A nanobody against the RNA polymerase alpha subunit C-terminal domain

A glycine sits in a loop at the middle of this binding site, its backbone left open by the lack of a side chain, with hydrophobic residues and glutamates around it. The target is an RNA polymerase alpha subunit C-terminal domain-containing protein from Bacteroidota, and the binder is a 124-residue nanobody. Every complex described here is a model, and every binding outcome is a prediction drawn from such models rather than a measurement.

Target sequence: MQDPEYILQLGLAELTASDLFKNTALAMGFENLGEMLQVKIIEMQNLEGFTFRWLEDYMQVLERYGLLDRV

Starting nanobody: QVQLQESGGGLVQAGESLRLSCAASGGTSSIYAMGWFRQAPGKEREFVASIRWSSGSTYAMDFVKGRFTISRDNSKNTLYLQMNSLKPEDTAVYYCAAANSPGAVRLLSGYDYWGQGTQVTVSS

This is the structural model for those sequences.
């Protein structure tokens, strides 16, 4: 079983993810997935740049790293 | 348990500078990030800038980009906001805030502790 603590602290630019995901999340002020996972999806909708297309990319990143159960 | 006290506000003319300070005390070893928010008359409190306490990484809104600089002094547990080229629309109560855990630095819900605010008034 992989320990997710390393992944949660990894900078967003270091993730295997779309440019849309990375650029939008960085513009929202996030640095890593650990910060993002503390924010409910309904609250993320209040952040400039949020779209449901971006949310799909975010979910794919969480699936890639085995973090979907943390949402 | 973390207590925050802002200072450095005042009345200035457009184009002038002010430096705000926020002294943190209490359980400060647990601070993840600190930030500045502001609330103009008749408006909601809005995010200005933040700094991650350990790394020093900063994030700031575009409307203050190039004019405001957030910084910290870890030895004094003090957060700063250097405000240059002030405009009348910067008039607001400025609040210091602290977070004990990761979260959305742009959102009020991302912060656990708040100061009482310091007034900044910029006349034309």
């Amino acid at each position: 079983m992989q320990d997710p603590e390393y992944i949660l602290q990894l900078g967003l630019a270091e993730l295997t993810a779309s440019d849309l995901f990375k650029n939008t999340a960085l513009a929202m002020g996030f640095e890593n997935l650990g910060e993002m996972l503390q924010v409910k999806i309904i609250e993320m909708q209040n952040l400039e740049g949020f779209t449901f297309r971006w949310l799909e990319d975010y979910m794919q990143v969480l699936e890639r790293y085995g973090l979907l159960d943390r949402v | 348990q973390v207590q925050l006290q802002e200072s450095g506000g005042g009345l200035v003319q457009a184009g002038e500078s002010l430096r705000l300070s926020c002294a943190a005390s209490g359980g400060t070893s647990s601070i993840y990030a600190m930030g500045w928010f502001r609330q103009a008359p008749g408006k909601e409190r809005e995010f200005v800038a933040s700094i991650r306490w350990s790394s020093g990484s900063t994030y700031a809104m575009d409307f203050v980009k190039g004019r405001f600089t957030i910084s910290r002094d870890n030895s004094k547990n003090t957060l700063y906001l250097q405000m240059n080229s002030l405009k009348p629309e910067d008039t607001a109560v400025y609040y210091c805030a602290a977070a004990n855990s990761p979260g959305a630095v742009r959102l009020l819900s991302g912060y656990d502790y708040w100061g009482q605010g310091t007034q900044v008034t910029v006349s034309s």

Numbering is sequential along each chain and follows no antibody scheme. The loop glycine is the target's Gly29. The nanobody approaches it and its neighbours with Tyr32 in CDR1, Arg52, Ser57 and Tyr59 in CDR2, and a stretch of CDR3 from Pro102 to Ser109. Substitutions are always in the nanobody, and each variant is built on and compared with the current lead, initially the starting design.

Tyr32Gly/Arg52Gln changes two partners of target Glu35. Tyr32 hydrogen-bonds to it, while Arg52 forms salt bridges with it and target Glu31 and hydrogen-bonds to the target's Gly29 backbone. The variant is predicted to bind far worse. It has no reliable placement on the target. Losing a positive charge between two carboxylates is a plausible cause, though the substitutions cannot be separated.

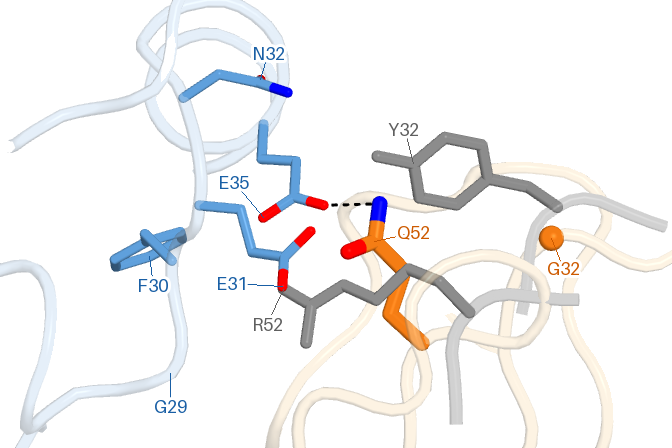
Arg52Gln and Tyr32Gly near target Gly29, Glu31 and Glu35, with old side chains gray, new ones orange and target residues blue. Only one of the repeated predictions is pictured each time, with dashes for its possible hydrogen bonds; only those that persist from model to model count as bonds in the text.

Tyr32Met/Ser57Gly/Gly103Glu again replaces Tyr32, along with Ser57, which hydrogen-bonds to target Glu31, and CDR3's Gly103, which grazes target Phe30, Glu35, Gln38 and Val39. Predicted affinity decreases sharply. The model finds no dependable binding mode, perhaps because Glu103 brings bulk and negative charge close to target Glu35.

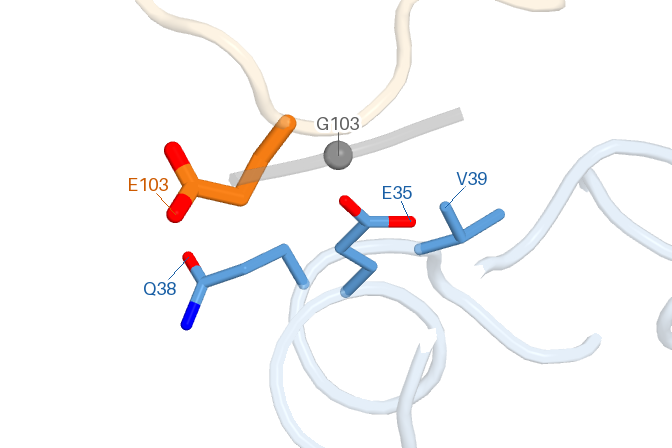
Gly103Glu with target Glu35, Gln38 and Val39.

Ala104Asn/Arg106Lys alters the middle of CDR3. Ala104 rests against target Phe30 and Val39, and Arg106 lies on target Met28 and Leu47 while forming a salt bridge with target Glu48. The modelled interaction gets stronger, and this variant becomes the current lead. Asn104 hydrogen-bonds to the target's Met28 backbone and touches its Phe30 and Leu47. Lys106 stays on Met28 and hydrogen-bonds to the target's Ala27 backbone. The new backbone bonds may outweigh the loss of the salt bridge and of Tyr59's packing against Ala27.

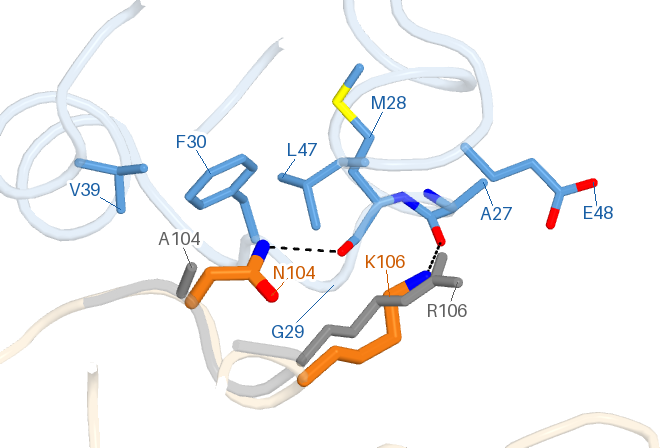
Arg106Lys and Ala104Asn with target Ala27, Met28, Phe30, Leu47 and Glu48.

Tyr32Ser/Pro102Arg/Leu107Arg replaces Tyr32 and Pro102, both against target Glu35, and Leu107, against target Leu47. The combination is expected to hurt badly. No trustworthy complex emerges. Arginine might seem suited to an acidic site, but here it replaces a loop-stiffening proline and a leucine with a hydrophobic partner.

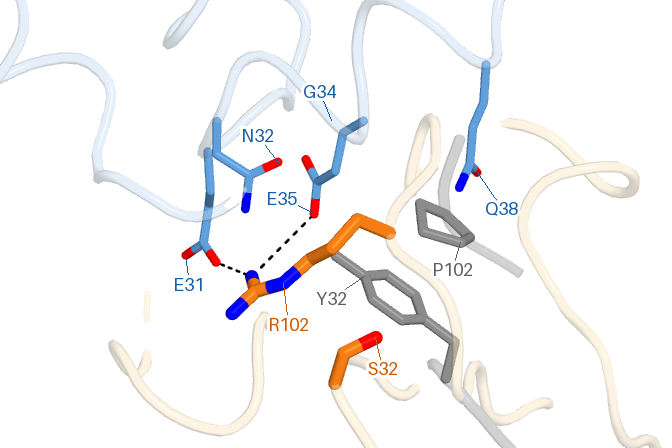
Pro102Arg and Tyr32Ser near target Glu31, Glu35 and Gln38.

Gly103Asp/Val105Thr changes the glycine beside target Glu35 and the valine lying on target Gly29. The result is a far poorer predicted binder, with an uncertain position on the target. Threonine has nearly valine's shape, so suspicion falls more on placing an aspartate beside a glutamate.

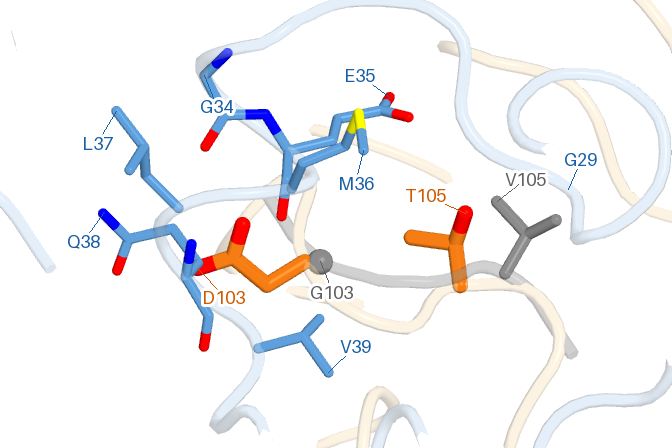
Gly103Asp and Val105Thr, laid onto the earlier design's pose, near target Gly29, Glu35, Gln38 and Val39.

Tyr32Asn/Ser101Arg/Asp112Gln replaces the tyrosine bonded to target Glu35 and two CDR3 residues with no steady target contact. Predicted affinity increases, making this the current lead. None of the new side chains holds a steady contact, Ser57 and Tyr59 lose their hydrogen bonds, and the nanobody's Asp62 comes near the like-charged target Glu48. The contacts do not explain the gain, although a more positive nanobody may suit this acidic surface. Tyr32 is evidently dispensable here, which points to its companion substitutions in the earlier losses.

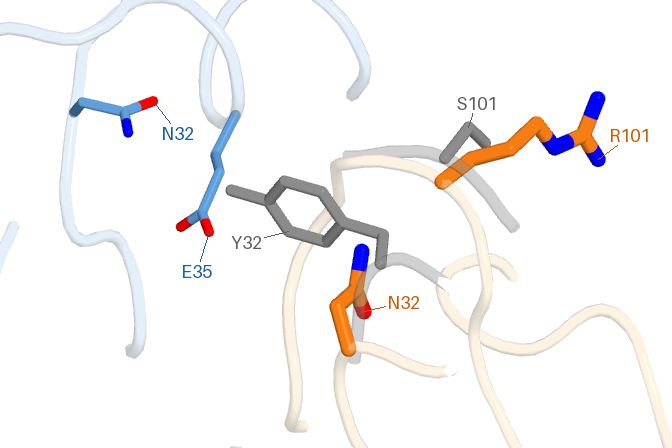
Tyr32Asn and Ser101Arg with target Asn32 and Glu35.

Arg52Lys/Asn104Ser changes the arginine that bridges target Glu31 and Glu35 and the asparagine bonded to the target's Met28 backbone. The modelled interaction gets much weaker. Lys52 reproduces the arginine's contacts and Ser57 regains target Glu31, but Ser104 keeps only the contact with target Phe30, and Val105 no longer rests on target Gly29. Serine is probably too short to reach the backbone as asparagine does.

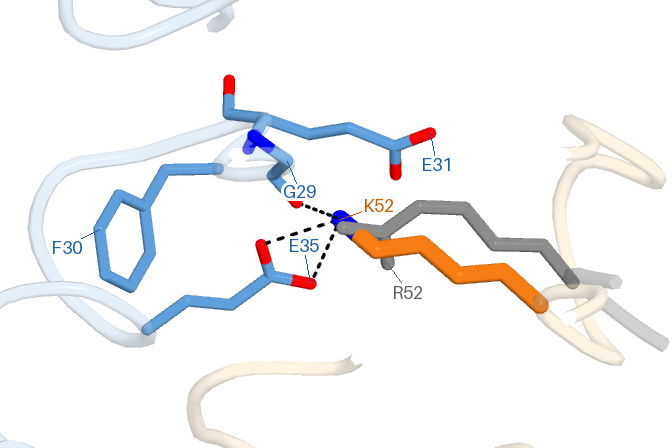
Arg52Lys with target Gly29, Phe30, Glu31 and Glu35.

Ile31Leu/Ser57Arg/Leu108Ala changes one residue in each CDR, none in steady contact with the target. This variant is predicted to bind better and takes over as the current lead. Arg57 reaches target Leu26, while Leu31 and Ala108 make no lasting contact. Elsewhere, framework Met61 meets target Glu48, and the backbones of Pro102 and Gly103 hydrogen-bond to target Gln38 and Glu35, respectively, although Asn104 leaves target Leu47. A slight reseating of the nanobody may account for the gain, but no single substitution can take the credit.

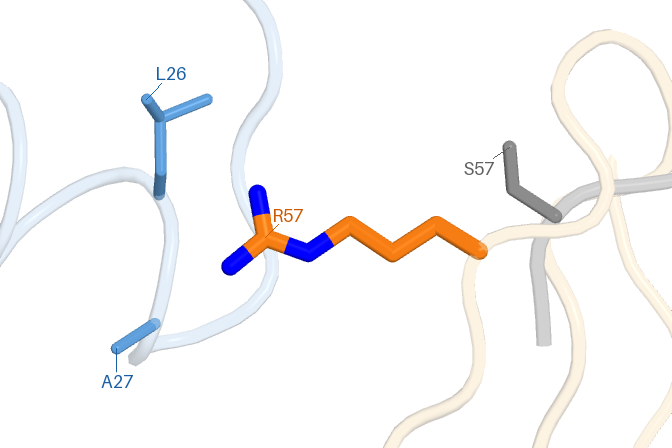
Ser57Arg with target Leu26 and Ala27.

Val105Tyr/Ser109Arg enlarges Val105, which lies on target Gly29 and shares a backbone hydrogen bond with it, and Ser109, which hydrogen-bonds to target Glu43. Predicted affinity falls steeply. The model cannot place the variant with confidence. Both new side chains may be too large for such close approaches, even though arginine's charge complements glutamate.

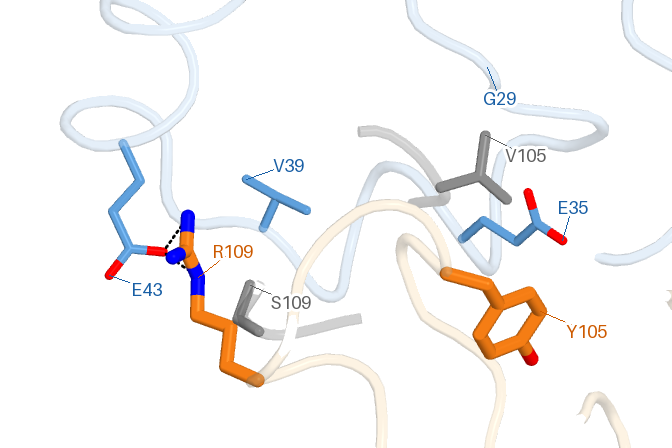
Ser109Arg and Val105Tyr near target Gly29, Val39 and Glu43.

In Gly103Pro/Lys106Tyr/Leu107Gly, the outgoing glycine bonds to target Glu35 through its backbone, the lysine lies along target Met28 and Gly29, and the leucine touches target Val39, Glu43 and Leu47. The variant is expected to bind much worse and has no well-defined pose. Proline lacks a backbone NH to offer a carboxylate, and glycine cannot cover the leucine's hydrophobic patch, so either could be responsible.

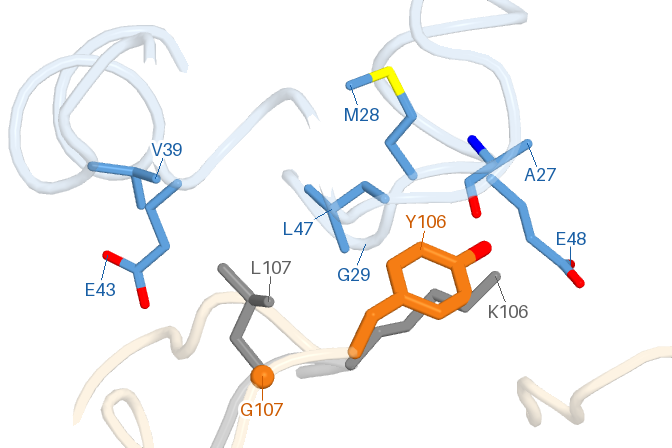
Lys106Tyr and Leu107Gly, laid onto the earlier design's pose, near target Met28, Gly29, Val39 and Leu47.

Arg57Leu/Gly103Gln/Lys106Val replaces the residues touching target Leu26, Glu35 and Met28, respectively. This is a much poorer predicted binder, and its docking is unreliable. Two positive charges disappear, which may matter. Glutamine is neutral, so any trouble at position 103 could involve size as well as charge.

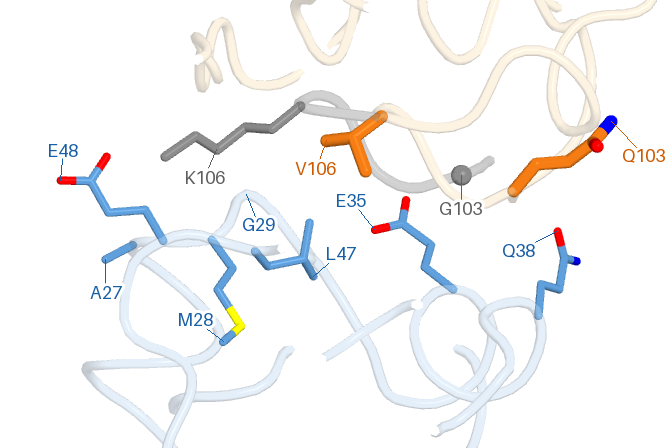
Lys106Val and Gly103Gln near target Met28, Gly29, Glu35 and Gln38.

Gly103Thr/Leu107Tyr/Ser109Tyr changes the glycine at target Glu35, the leucine between target Val39 and Leu47, and the serine bonded to target Glu43. The modelled interaction weakens greatly. No convincing arrangement is found, possibly because three larger side chains crowd the face of CDR3 that meets the target.

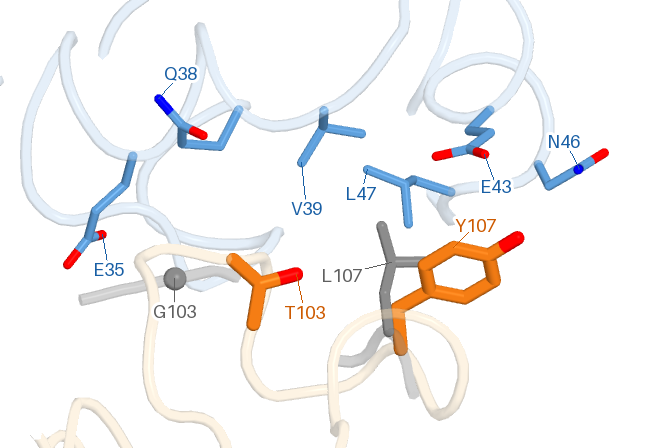
Leu107Tyr and Gly103Thr near target Glu35, Val39, Glu43 and Leu47.

Arg57Tyr/Gly103Ala exchanges the arginine on target Leu26 for an aromatic residue and adds a methyl group to the glycine at target Glu35. The pair is expected to hurt severely, and the pose becomes uncertain. Even alanine may be too much at position 103, from lack of room or because the loop needs glycine's backbone angles. The change at position 57 could also contribute.

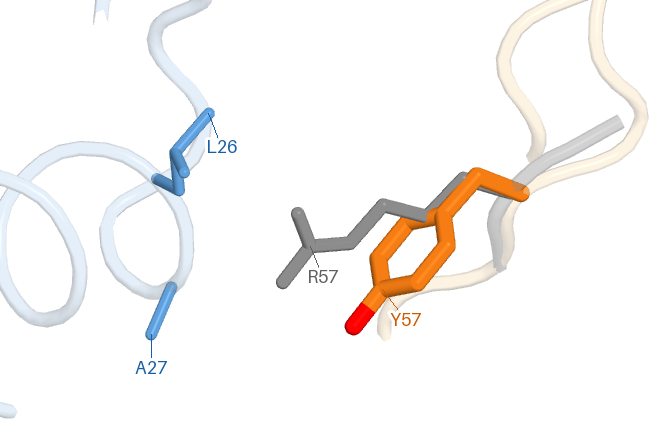
Arg57Tyr, laid onto the earlier design's pose, with target Leu26 and Ala27.

Pro102Asn/Lys106Thr replaces the proline that rests on target Glu35 and bonds through its backbone to target Gln38, plus the lysine along target Met28 and Gly29. Predicted affinity drops a long way. The model offers no dependable complex. Asparagine probably loosens the loop, and threonine has neither lysine's reach nor its charge.

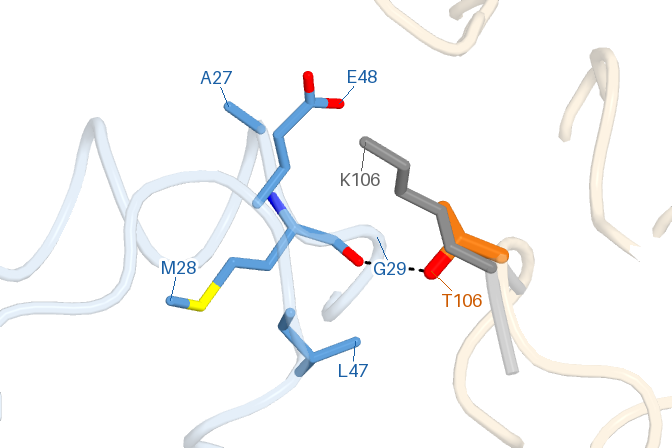
Lys106Thr with target Ala27, Met28, Gly29 and Glu48.

Arg57Ser/Asn104Ala restores two starting residues. In the current lead, Arg57 touches target Leu26, and Asn104 hydrogen-bonds to the backbone of target Met28 and Gly29. The reversion is predicted to bind far worse. Ser57 makes no steady contact, Ala104 touches only target Phe30, and the backbone hydrogen bonds of Pro102, Gly103 and Val105 all vanish. This suggests that Arg57, Asn104 or both help seat the whole loop.

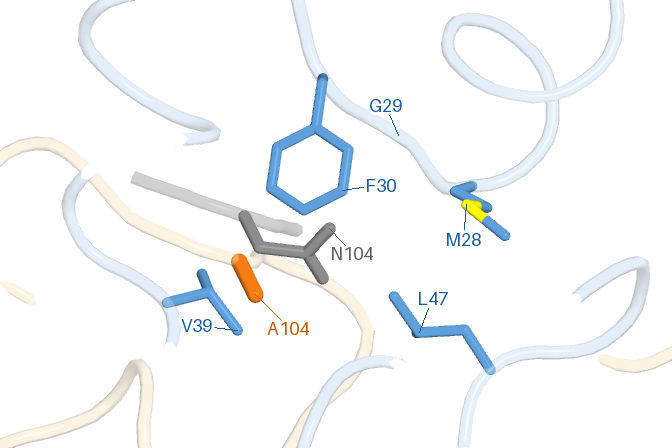
Asn104Ala with target Met28, Gly29 and Phe30.

Arg52Lys/Ser55Thr/Leu107Phe makes three fairly conservative changes. Arg52 bridges target Glu31 and Glu35, Ser55 brushes that same Glu31, and Leu107 sits against target Val39, Glu43 and Leu47. The modelled interaction gets far weaker, with no reliable pose. Lysine kept the contacts at position 52 earlier, so the bulkier phenylalanine is a suspect, but that earlier variant also fared badly and lysine is not cleared.

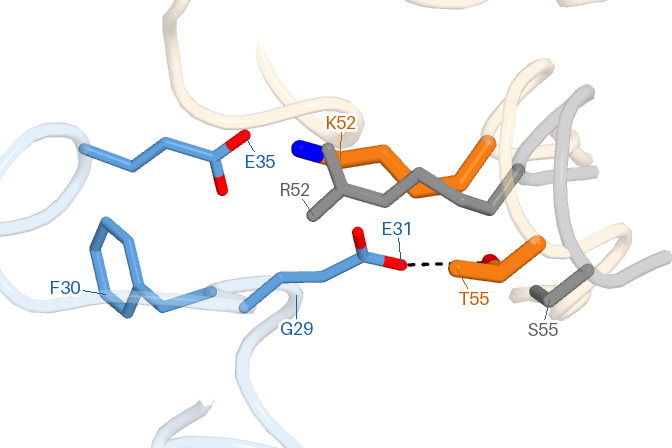
Arg52Lys and Ser55Thr with target Gly29, Glu31 and Glu35.

Arg57Ser/Asn104Ser/Lys106Leu replaces the arginine on target Leu26 and the asparagine and lysine that meet target Met28 and Gly29. The variant is a much poorer predicted binder. Leu106 touches target Met28 and Leu47, but Ser57 has no steady partner and Ser104 retains only target Phe30. Met61 leaves target Glu48, and Pro102 and Gly103 lose their backbone bonds. The added hydrophobic contact apparently cannot make up for these losses.

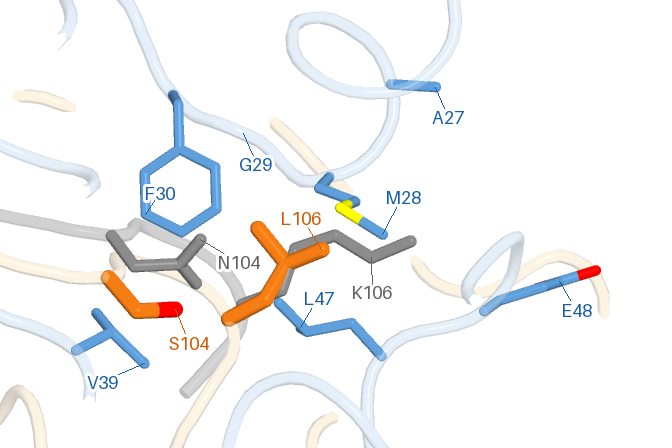
Asn104Ser and Lys106Leu with target Met28, Gly29, Phe30 and Leu47.

Ser54Lys/Lys106Val/Ser109Arg changes a CDR2 serine with no steady contact, the lysine on target Met28 and Gly29, and the serine bonded to target Glu43. Predicted affinity decreases greatly, and the binding mode is unresolved. The variant is more positive overall, so charge alone seems unable to compensate for disturbing close contacts.

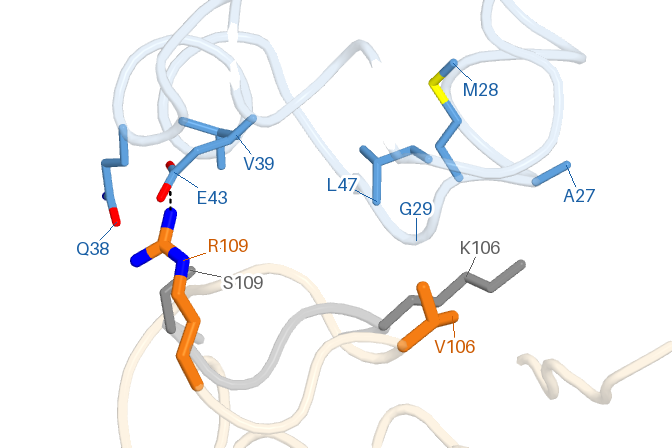
Lys106Val and Ser109Arg near target Met28, Gly29 and Glu43.

Arg57Asn/Asn104Ser/Leu107Ile alters the contacts with target Leu26, with the backbone of target Met28 and Gly29, and with the target's Val39 and Leu47 patch. These substitutions are expected to hurt considerably. No credible pose results. Serine at position 104 has accompanied large losses before, so the effect of isoleucine's different branching remains unknown.

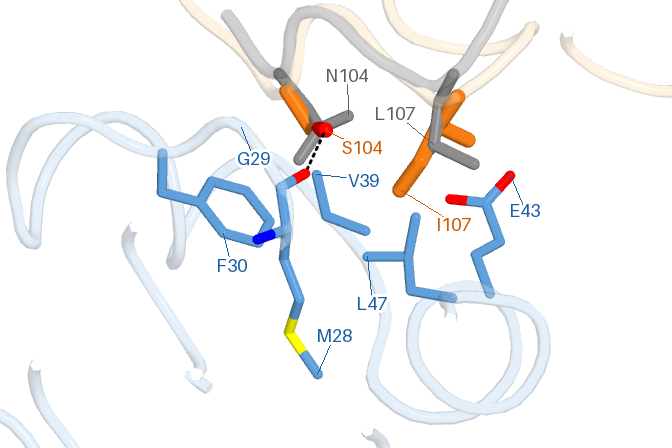
Asn104Ser and Leu107Ile near target Met28, Gly29, Val39 and Leu47.

The best design overall is therefore the current lead, which carries Ile31Leu/Tyr32Asn/Ser57Arg/Ser101Arg/Ala104Asn/Arg106Lys/Leu108Ala/Asp112Gln. It is predicted to bind far better than the starting nanobody, and its interface is modelled with confidence.

Final nanobody: QVQLQESGGGLVQAGESLRLSCAASGGTSSLNAMGWFRQAPGKEREFVASIRWSSGRTYAMDFVKGRFTISRDNSKNTLYLQMNSLKPEDTAVYYCAAANRPGNVKLASGYQYWGQGTQVTVSS

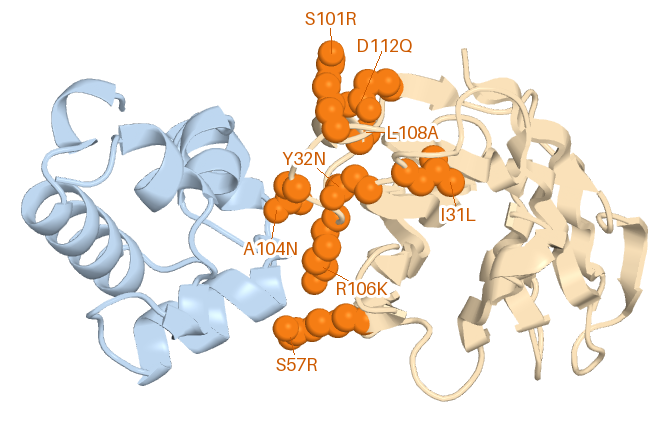
The whole final complex, with the target pale blue, the nanobody pale orange and side chains that differ from the start as orange spheres.

The predictions favor a binder that hydrogen-bonds to the target's exposed backbone at Met28 and Gly29. The Asn104 side chain, the Val105 backbone and Arg52 do this, with Tyr59 and Lys106 lying alongside. Arg52 also supplies a positive charge between target Glu31 and Glu35. Pro102 and Gly103 present their backbone to target Gln38 and Glu35, Leu107 provides a medium-sized aliphatic side chain for target Val39 and Leu47, and the small hydroxyl-bearing Ser109 meets target Glu43. At the edges, the long Arg57 reaches target Leu26 and Met61 touches target Glu48, where the nearby Asp62 remains an untested like-charge pairing.

The predictions disfavor any side chain at position 103, shortening Asn104, replacing Pro102 or Leu107, adding bulk at 105 or 109, and giving up the positive residues at 52, 57 and 106. Because every variant combines substitutions, these are patterns rather than isolated effects. They favor keeping the close fit of CDR3 intact, and adding positive charge only where it leaves that fit undisturbed.